Antibody variants against 5-hydroxyisourate hydrolase

A loop glutamate stands out at this site on bacterial 5-hydroxyisourate hydrolase: both chains of the starting antibody Fv converge on it, with hydrogen bonds, packing and charge pairing. Nothing here was measured; the structures and the effects on binding are all computational predictions.

Target sequence: MKKFFAFVLVLFFSAAISAQKKELYQLSSHILDITTGKPAPDVVIRLEQLSENNTWSLVSRKTTDANGRVGDFLPYGEIRHQGTYKLVFETAPYFKRQQRDSFYPWIEVVFAISDNQHYHVPITVSPFGYATYKGN

Starting Fv: VH: QVQLVQSGAEVKKPGASVKVSCKASGYSFTSDGYHWVRQAPGQGLEWMGRISVAEDSTKYAPRLQDRVTMTRDTSTSTVYMELSSLRSEDTAVYYCARTNNTGVLAYWGQGTTVTVSS VL: DVVMTQSPLSLPVTLGQPASISCKSSQSLLNEDGFTYLHWFQQRPGQSPRRLIYKASNDASGVPDRFSGSGSGTDFTLKISRVEAEDVGVYYCMQLYKVPYTFGQGTRLEIK

Computed backbone of the complex, before any changes:
Amino acid sequence: MKKFFAFVLVLFFSAAISAQKKELYQLSSHILDITTGKPAPDVVIRLEQLSENNTWSLVSRKTTDANGRVGDFLPYGEIRHQGTYKLVFETAPYFKRQQRDSFYPWIEVVFAISDNQHYHVPITVSPFGYATYKGN
Amino acid sequence: QVQLVQSGAEVKKPGASVKVSCKASGYSFTSDGYHWVRQAPGQGLEWMGRISVAEDSTKYAPRLQDRVTMTRDTSTSTVYMELSSLRSEDTAVYYCARTNNTGVLAYWGQGTTVTVSS
Amino acid sequence: DVVMTQSPLSLPVTLGQPASISCKSSQSLLNEDGFTYLHWFQQRPGQSPRRLIYKASNDASGVPDRFSGSGSGTDFTLKISRVEAEDVGVYYCMQLYKVPYTFGQGTRLEIK
């Protein structure tokens, strides 16, 4: 009985958090390791914004969860987040932990936010290749 | 280059209203916000309010909210600030300022002098 | 209201020397999006305000690199590495975090 109640509570909590994130945060990302077919957890992702003098400024630095996701970039509010951004995926330590060499010291994806819609900017990655796309 | 051109100086009596215009040039009028800031002679800057053009929504400084109205005309790329029930302490230079895509007051108009005297 | 306190209010400086202006807010200006909503403006005599620094530490376009901003939370600093004659004017910090948005009192920079 105790383990059953704790299990049910965790499921409800996880679902509630998942449903709220797209309403609360404008930008999300995901890392899929295509050589394993699994998400890449514990990978640092930096969000940076292009300044008016063409330098990159750190906005936030987060780590992918067990599902390879960061869902909480750029909270919605009165302040709009339009601009040119870069996600920096620090993938080399991830591959090194798996004793796998990678060509990439890190991976950068530059994109623009031009409205108040939600943006999903994921990558698929291998040690020697990656792809990115505008997701849902 | 973005420019903000404001209407000319005004002399008003106490109890009157004034409506100051601010015409924007550049191609993104509807995507940004416009703020009004005033400066009494020899004094600092006071934020009066802002208008979000796309949403036609406003926020005003609480101590002015009963007397200030901000509007926009998208066909002329112009925002307006109207201040009613004028008092001598409303004598100031009134600035409009535009927030660019970084959310900051990047562009300022030349200022409009409003003098309230009997 | 968020109170912005500048010091000094008057800053005489020798041409070519550094200058430093402090700004303190009555509450944190760090938002959960990772940005700090503190900005610096310069007003030269007889002119409109001009933006120098946005979001605490970012140089605005066209601003000389001798200007820099630093700080976080409630304590902020504007620095001028070498003051030039055109730097005469009044400097304001401003918070754009909570309505009503508020300015510091201003710091008058003069060449002595």
């Amino acid at each position: 009985m105790k383990k059953f109640f704790a299990f049910v509570l965790v499921l409800f909590f996880s679902a509630a958090i998942s449903a709220q994130k797209k309403e609360l945060y404008q930008l999300s990302s995901h890392i899929l390791d295509i050589t394993t077919g699994k998400p890449a957890p514990d990978v640092v992702i930096r969000l940076e914004q292009l300044s008016e003098n063409n330098t990159w400024s750190l906005v936030s630095r987060k780590t992918t969860d067990a599902n390879g996701r960061v869902g909480d970039f750029l909270p919605y509010g009165e302040i709009r987040h339009q601009g040119t951004y870069k996600l920096v995926f620090e993938t080399a330590p991830y591959f090194k932990r798996q004793q796998r060499d990678s060509f990439y010291p890190w991976i950068e994806v530059v994109f623009a936010i031009s409205d108040n819609q939600h943006y999903h900017v994921p990558i698929t990655v291998s040690p020697f290749g990656y792809a990115t796309y505008k997701g849902n | 280059q973005v420019q903000l051109v404001q209407s000319g100086a005004e002399v008003k009596k106490p109890g009157a209203s004034v409506k100051v215009s601010c015409k924007a040039s550049g191609y993104s009028f509807t995507s940004d916000g416009y703020h009004w800031v005033r400066q009494a002679p020899g004094q600092g800057l006071e934020w009066m309010g802002r208008i979000s053009v796309a949403e036609d929504s406003t926020k005003y400084a609480p101590r002015l909210q009963d007397r200030v109205t901000m509007t926009r005309d998208t066909s002329t790329s112009t925002v307006y600030m109207e201040l009613s029930s004028l008092r001598s302490e409303d004598t100031a230079v009134y600035y409009c300022a535009r927030t660019n895509n970084t959310g900051v007051l990047a562009y300022w108009g030349q200022g409009t002098t409003v003098t309230v005297s009997s | 209201d968020v109170v912005m306190t500048q010091s000094p209010l008057s800053l005489p400086v020798t041409l070519g020397q550094p200058a430093s202006i402090s700004c303190k807010s009555s509450q944190s200006l760090l938002n959960e999006d990772g940005f700090t909503y503190l900005h610096w403006f310069q007003q030269r005599p007889g002119q409109s305000p001009r933006r120098l620094i946005y979001k605490a530490s970012n140089d605005a376009s066209g601003v000389p690199d001798r200007f820099s901003g630093s700080g976080s939370g409630t304590d902020f600093t504007l620095k001028i590495s070498r003051v030039e004659a055109e730097d005469v004017g009044v400097y304001y910090c401003m918070q754009l975090y909570k309505v009503p948005y508020t300015f510091g009192q201003g710091t008058r920079l003069e060449i002595k």

The prefixes H: and L: mark the heavy and light chains, and unprefixed residues belong to the target. Numbering is sequential along each chain, not by an antibody scheme.

That glutamate is Glu52, held by H:Asn100, L:Arg51, L:Tyr54 and L:Ser61. Elsewhere, CDR-H2 pairs charges with Glu78 and Arg80, while CDR-L1 spans the loop residues Pro75, Ile79 and His81 and the strand residues Gln49 and Val59. Each mutant is made from the incumbent, the best design so far, and compared with it. Its substitutions are kept only if it takes the incumbent's place.

1. L:Asp33 to Phe is paired with L:Asp59 to Tyr. In CDR-L1, L:Asp33 rests on Pro75 and hydrogen-bonds to His81; in CDR-L2, L:Asp59 only grazes Glu52 and Asn53. The mutant is predicted to bind much worse. No reliable model of the complex emerges, but phenylalanine cannot keep the hydrogen bond to His81, which may be part of the cost.

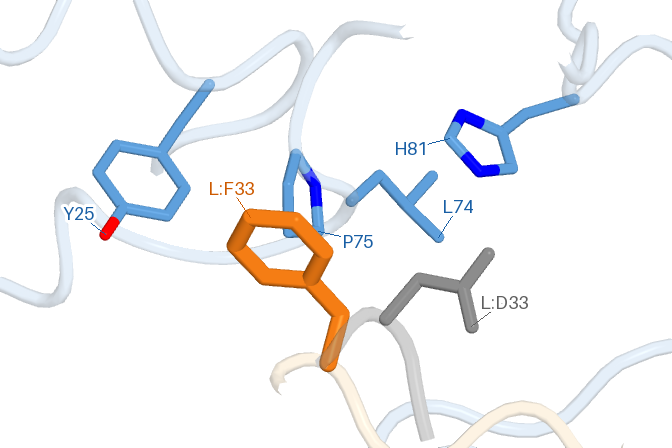
L:Asp33 to Phe, overlaid on the incumbent's pose, with the old side chain gray, the new one orange, and the target's Tyr25, Leu74, Pro75 and His81 blue. The close-ups each come from a single predicted structure, whose polar contacts are dashed; only those that persist from model to model count as bonds in the text.

2. This mutant combines H:Glu55 to Lys, L:Glu32 to Asp and L:Phe35 to Ile. H:Glu55 forms a salt bridge with Arg80, L:Glu32 lies against Pro75, and L:Phe35 covers Gln49 and Val59. The set is predicted to impair binding severely. The Fv cannot be placed with confidence, though a lysine facing Arg80 would plausibly turn attraction into repulsion.

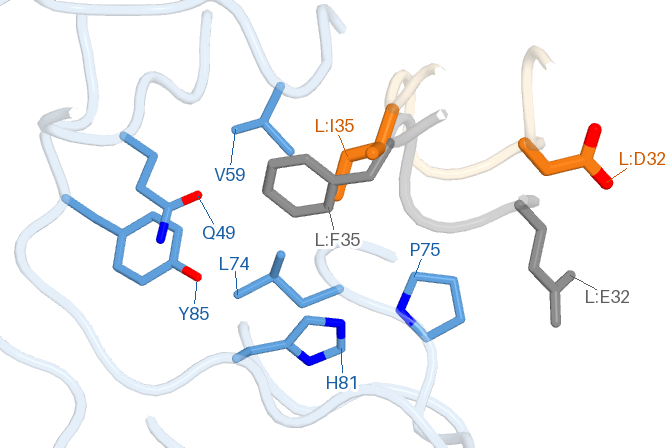
L:Phe35 to Ile and L:Glu32 to Asp, with Gln49, Val59, Pro75 and His81.

3. The substitutions are H:Asn100 to Val, L:Asn58 to Met and L:Ala60 to Tyr. H:Asn100, in CDR-H3, hydrogen-bonds to Glu52; in CDR-L2, L:Asn58 does the same with Ser57, and L:Ala60 brushes Glu52. Predicted binding is far worse, and the pose is uncertain. Neither valine nor methionine can stand in for an amide, so lost hydrogen bonds are a reasonable suspicion.

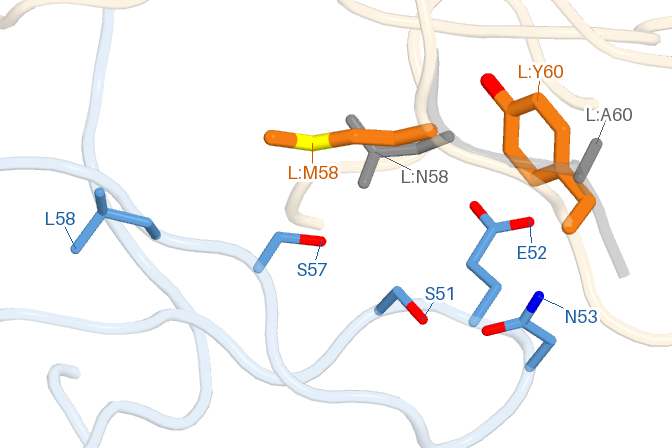
L:Asn58 to Met and L:Ala60 to Tyr, overlaid on the incumbent's pose beside Glu52, Asn53 and Ser57.

4. H:Asn100 to Asp alters a hydrogen-bond partner of Glu52, and L:Phe35 to Val replaces the ring over Gln49 and Val59. Together they are predicted to impair binding greatly. With no trustworthy pose, we can only infer that an acid beside Glu52 is repelled, or that valine covers too little of the strand surface.

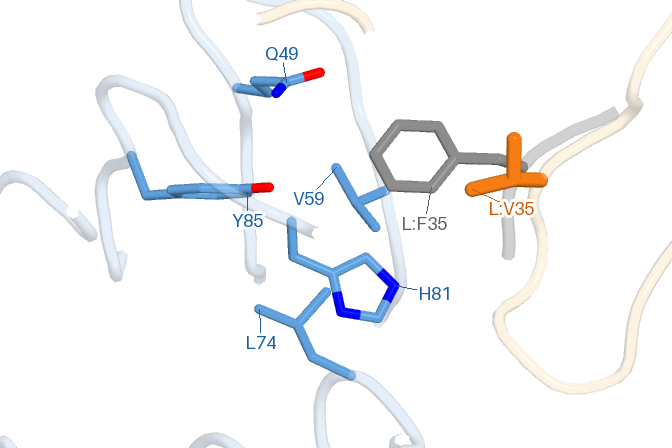
L:Phe35 to Val, overlaid on the incumbent's pose near Gln49, Val59, His81 and Tyr85.

5. Here H:Asn100 to Asp comes with L:Asp33 to Leu and L:Tyr54 to Glu. H:Asn100 bonds to Glu52, L:Asp33 meets Pro75 and His81, and the framework residue L:Tyr54 lies against Glu52 and hydrogen-bonds to its backbone. The mutant is predicted to bind far worse. Its placement is unresolved, but surrounding a glutamate with more carboxylates is a likely liability.

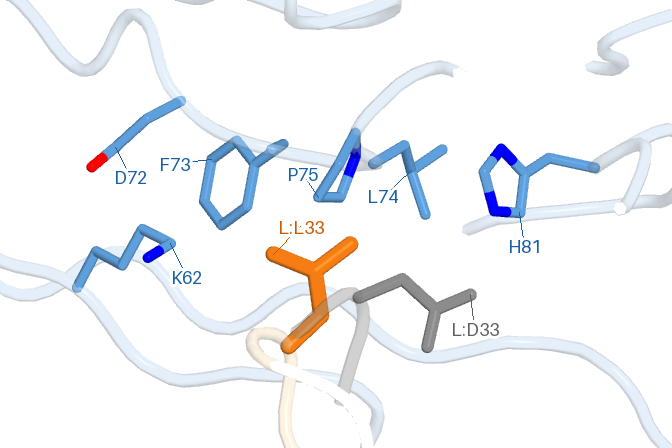
L:Asp33 to Leu, overlaid on the incumbent's pose near Leu74, Pro75 and His81.

6. H:Ala54 to Asp joins L:Phe35 to Met and L:Asp59 to Arg. The CDR-H2 alanine has no steady partner, the phenylalanine covers Gln49 and Val59, and L:Asp59 skims Glu52 and Asn53. This mutant is predicted to bind much better and becomes the incumbent, with all three substitutions. H:Asp54 forms a salt bridge with Arg80, whereas L:Met35 keeps only Val59 and L:Arg59 stays peripheral. The new charge pair is the likeliest explanation, although it is not tested alone.

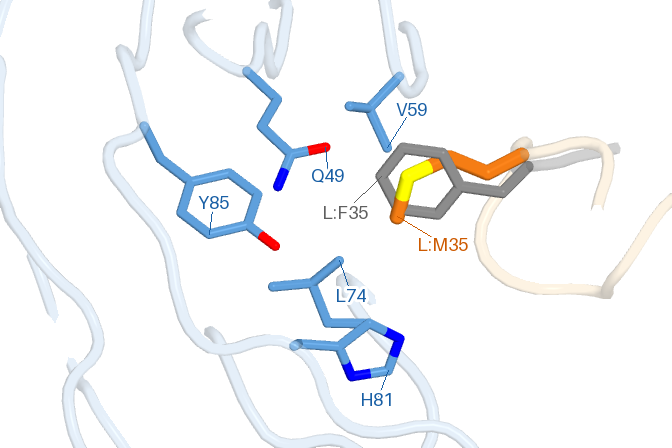
L:Phe35 to Met, with Gln49, Val59, Leu74, His81 and Tyr85.

7. H:Ser52 to Tyr changes a CDR-H2 residue with no persistent contact, and L:Met35 to Phe changes one resting on Val59. The pair is predicted to improve binding, and both pass into the new incumbent. H:Tyr52 lies along Arg80 and hydrogen-bonds to the backbone of Glu78 and Arg80, while L:Phe35 reaches Gln49, Val59, His81 and Tyr85. H:Ser31 also gains hydrogen bonds to Gln82 and Ser114. Either ring, or both, may help by filling space at the interface.

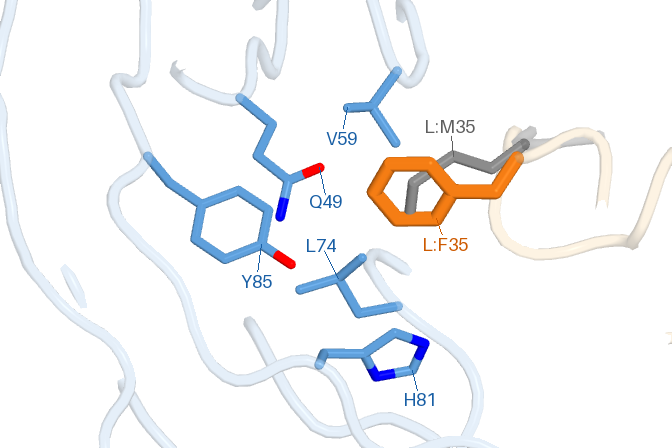
L:Met35 to Phe, with Gln49, Val59, Leu74, His81 and Tyr85.

8. H:Tyr52 to Phe is combined with L:Glu32 to Ser. The tyrosine bonds to the backbone of Glu78 and Arg80, and the glutamate leans on Pro75. Binding is predicted to be much worse. H:Phe52 still lies against Arg80 but has no hydroxyl for those bonds, and L:Ser32 hardly reaches Pro75. Both changes probably loosen the hold on this loop.

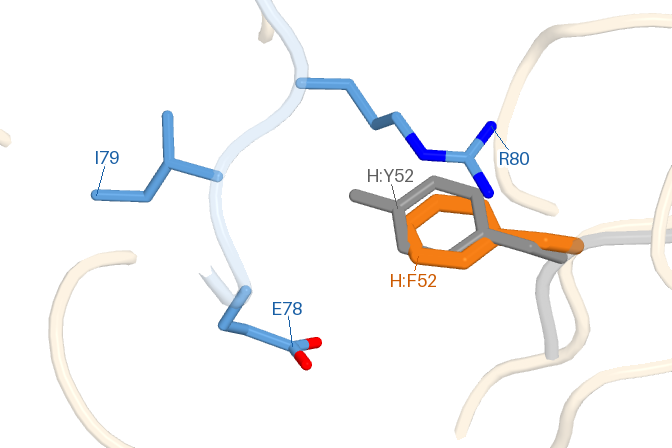
H:Tyr52 to Phe, with Glu78, Ile79 and Arg80.

9. H:Tyr52 to Phe now accompanies H:Val104 to Thr. The tyrosine engages Glu78 and Arg80, and the CDR-H3 valine sits against Ile79 between them. The mutant is predicted to bind worse. The backbone hydrogen bonds vanish again, H:Thr104 makes no steady contact, and H:Thr102 loses its bond to Glu52. The repeated decline suggests that the tyrosine hydroxyl matters, though a polar threonine may also suit Ile79 poorly.

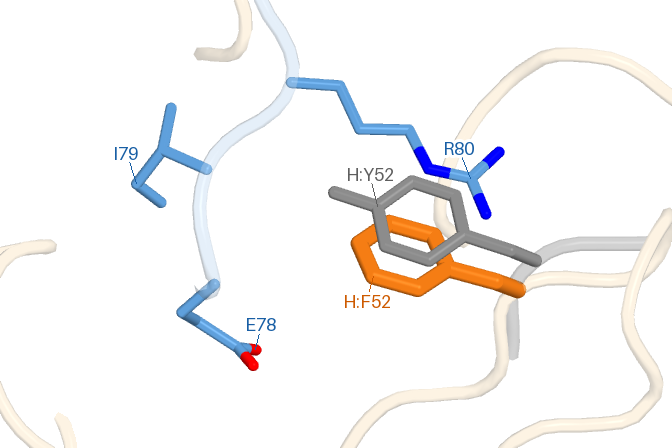
H:Tyr52 to Phe beside the target's Glu78, Ile79 and Arg80.

10. CDR-L1 receives L:Gly34 to Tyr, L:Phe35 to Arg and L:Tyr37 to Thr. The glycine grazes Val59, the phenylalanine sits among Gln49, Val59, His81 and Tyr85, and L:Tyr37 contacts Ile79. These substitutions are predicted to impair binding heavily. L:Tyr34 gains a hydrogen bond to His81 as L:Asp33 loses its own, L:Arg35 merely skims Leu58 and Val59, and L:Thr37 has no stable contact. Lost aromatic packing probably outweighs the gain.

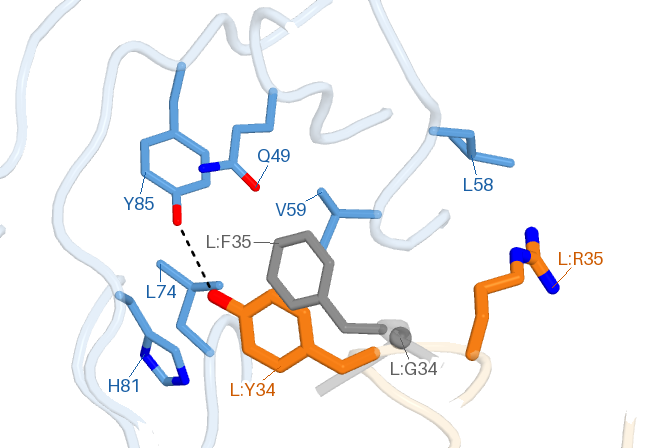
L:Phe35 to Arg and L:Gly34 to Tyr, with Gln49, Leu58, Val59, His81 and Tyr85.

11. L:Glu32 to Asp changes the side chain on Pro75, and L:Phe35 to Met the one among Gln49, Val59, His81 and Tyr85. The result is predicted to bind worse. L:Asp32 scarcely meets Pro75, and methionine again retains only Val59. Thinner packing is the likely cause, which suggests that mutant 6 owed its predicted gain to its other substitutions.

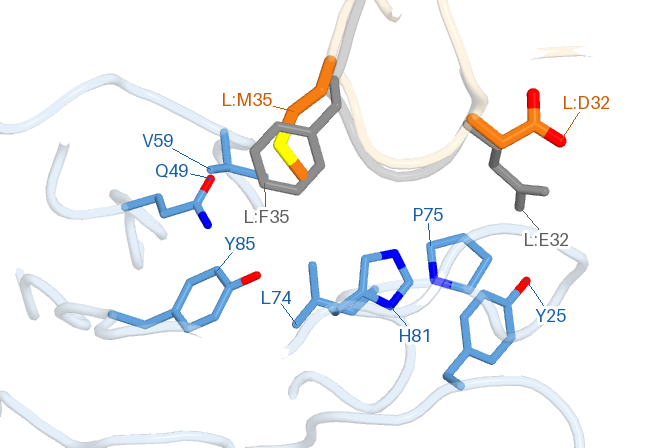
L:Phe35 to Met and L:Glu32 to Asp, with Gln49, Val59, Pro75, His81 and Tyr85.

12. H:Lys59 to Arg is made alongside L:Glu32 to Trp. The CDR-H2 lysine both lies against Glu78 and pairs with its charge; the light-chain glutamate contacts Pro75. The combination is predicted to impair binding. Arginine keeps the salt bridge, and tryptophan spreads over Val59, Leu74, Pro75 and His81. However, L:Asp33 loses Leu74 and Pro75, and H:Tyr52 loses its bond to the Arg80 backbone, so the added bulk may come at the expense of existing contacts.

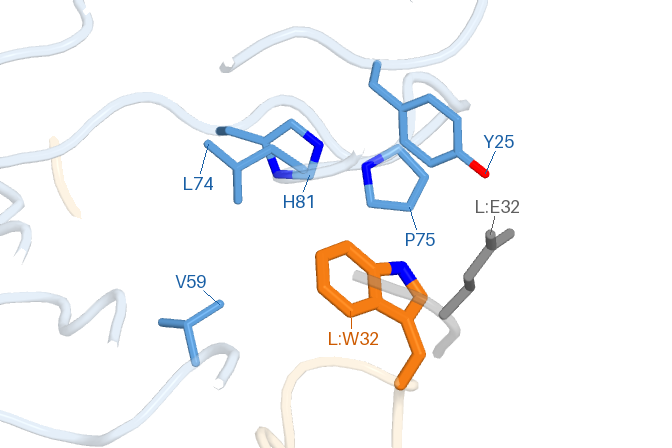
L:Glu32 to Trp, with Tyr25, Val59, Leu74, Pro75 and His81.

13. L:Glu32 to Asp is coupled with L:Tyr54 to Arg. The glutamate rests on Pro75, and the tyrosine flanks Glu52 and bonds to its backbone. This mutant is predicted to bind far worse. L:Asp32 only brushes Pro75, and L:Arg54 leaves Glu52 for a hydrogen bond to Gln49. Mutant 11 shares the aspartate and suffers less, which points to the tyrosine's loss without isolating it.

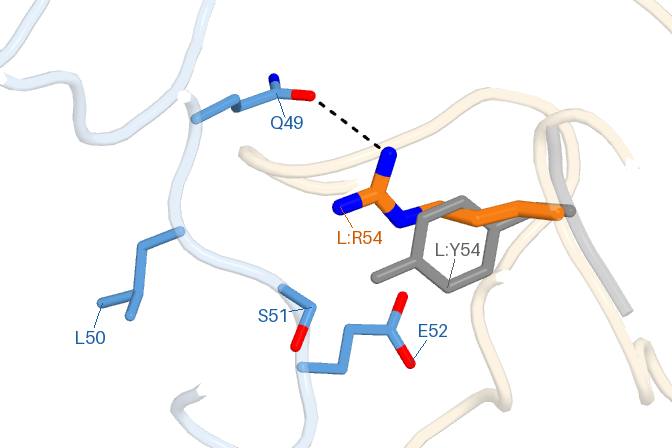
L:Tyr54 to Arg, with Gln49, Leu50, Ser51 and Glu52.

14. The substitutions are H:Asp54 to Lys, H:Thr102 to Pro and L:Tyr101 to Arg. The aspartate pairs with Arg80, the CDR-H3 threonine hydrogen-bonds to Glu52, and the CDR-L3 tyrosine touches Ile79. They are predicted to impair binding sharply. H:Lys54 finds no steady partner, H:Pro102 only grazes Gln49 and Glu52, and L:Arg101 trades Ile79 for a salt bridge with Glu78. That bridge apparently cannot repay the losses.

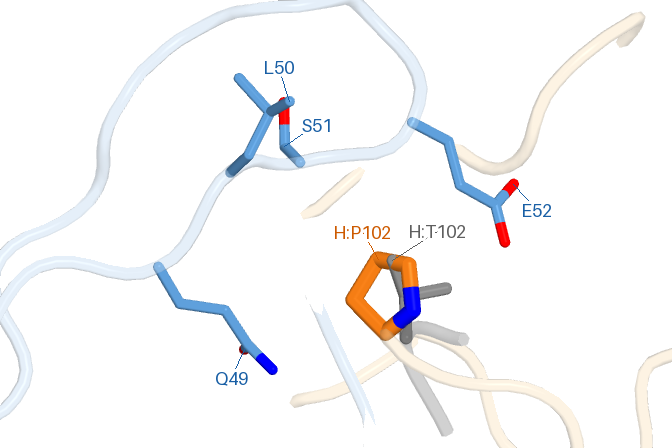
H:Thr102 to Pro, with Gln49, Leu50, Ser51 and Glu52.

The best design overall is mutant 7, which differs from the start by H:Ser52 to Tyr, H:Ala54 to Asp and L:Asp59 to Arg. It is predicted to bind far better than the starting Fv, and its interface is modelled with confidence.

Final Fv: VH: QVQLVQSGAEVKKPGASVKVSCKASGYSFTSDGYHWVRQAPGQGLEWMGRIYVDEDSTKYAPRLQDRVTMTRDTSTSTVYMELSSLRSEDTAVYYCARTNNTGVLAYWGQGTTVTVSS VL: DVVMTQSPLSLPVTLGQPASISCKSSQSLLNEDGFTYLHWFQQRPGQSPRRLIYKASNRASGVPDRFSGSGSGTDFTLKISRVEAEDVGVYYCMQLYKVPYTFGQGTRLEIK

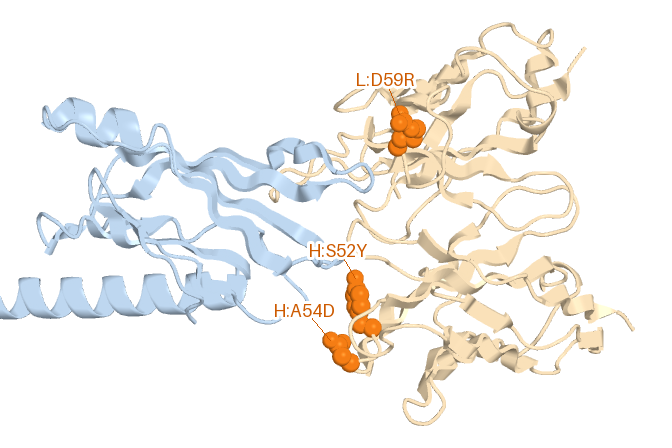
The whole final complex, with the target pale blue, the Fv pale orange, and side chains that differ from the start as orange spheres.

Because the substitutions always come in groups, preferences at single positions remain inferences. Around Glu52, the predictions favor neutral hydrogen-bonding side chains at H:Asn100, H:Thr102 and L:Tyr54, with L:Arg51 supplying the countercharge. At Arg80 they favor the acids H:Asp54 and H:Glu55, together with H:Tyr52, whose hydroxyl can reach the loop backbone. Glu78 takes the basic H:Arg50 and H:Lys59, and Ile79 the nonpolar surfaces of H:Val104, L:Tyr37 and L:Tyr101. In CDR-L1, the preferred arrangement is the ring of L:Phe35 over Val59 and its neighbors, L:Asp33 bonded to His81, and L:Glu32 reaching Pro75.

The predictions argue against acids beside Glu52, lysines facing Arg80, nonpolar replacements for hydrogen-bonding side chains, and giving up aromatic packing or adding bulk that displaces established contacts.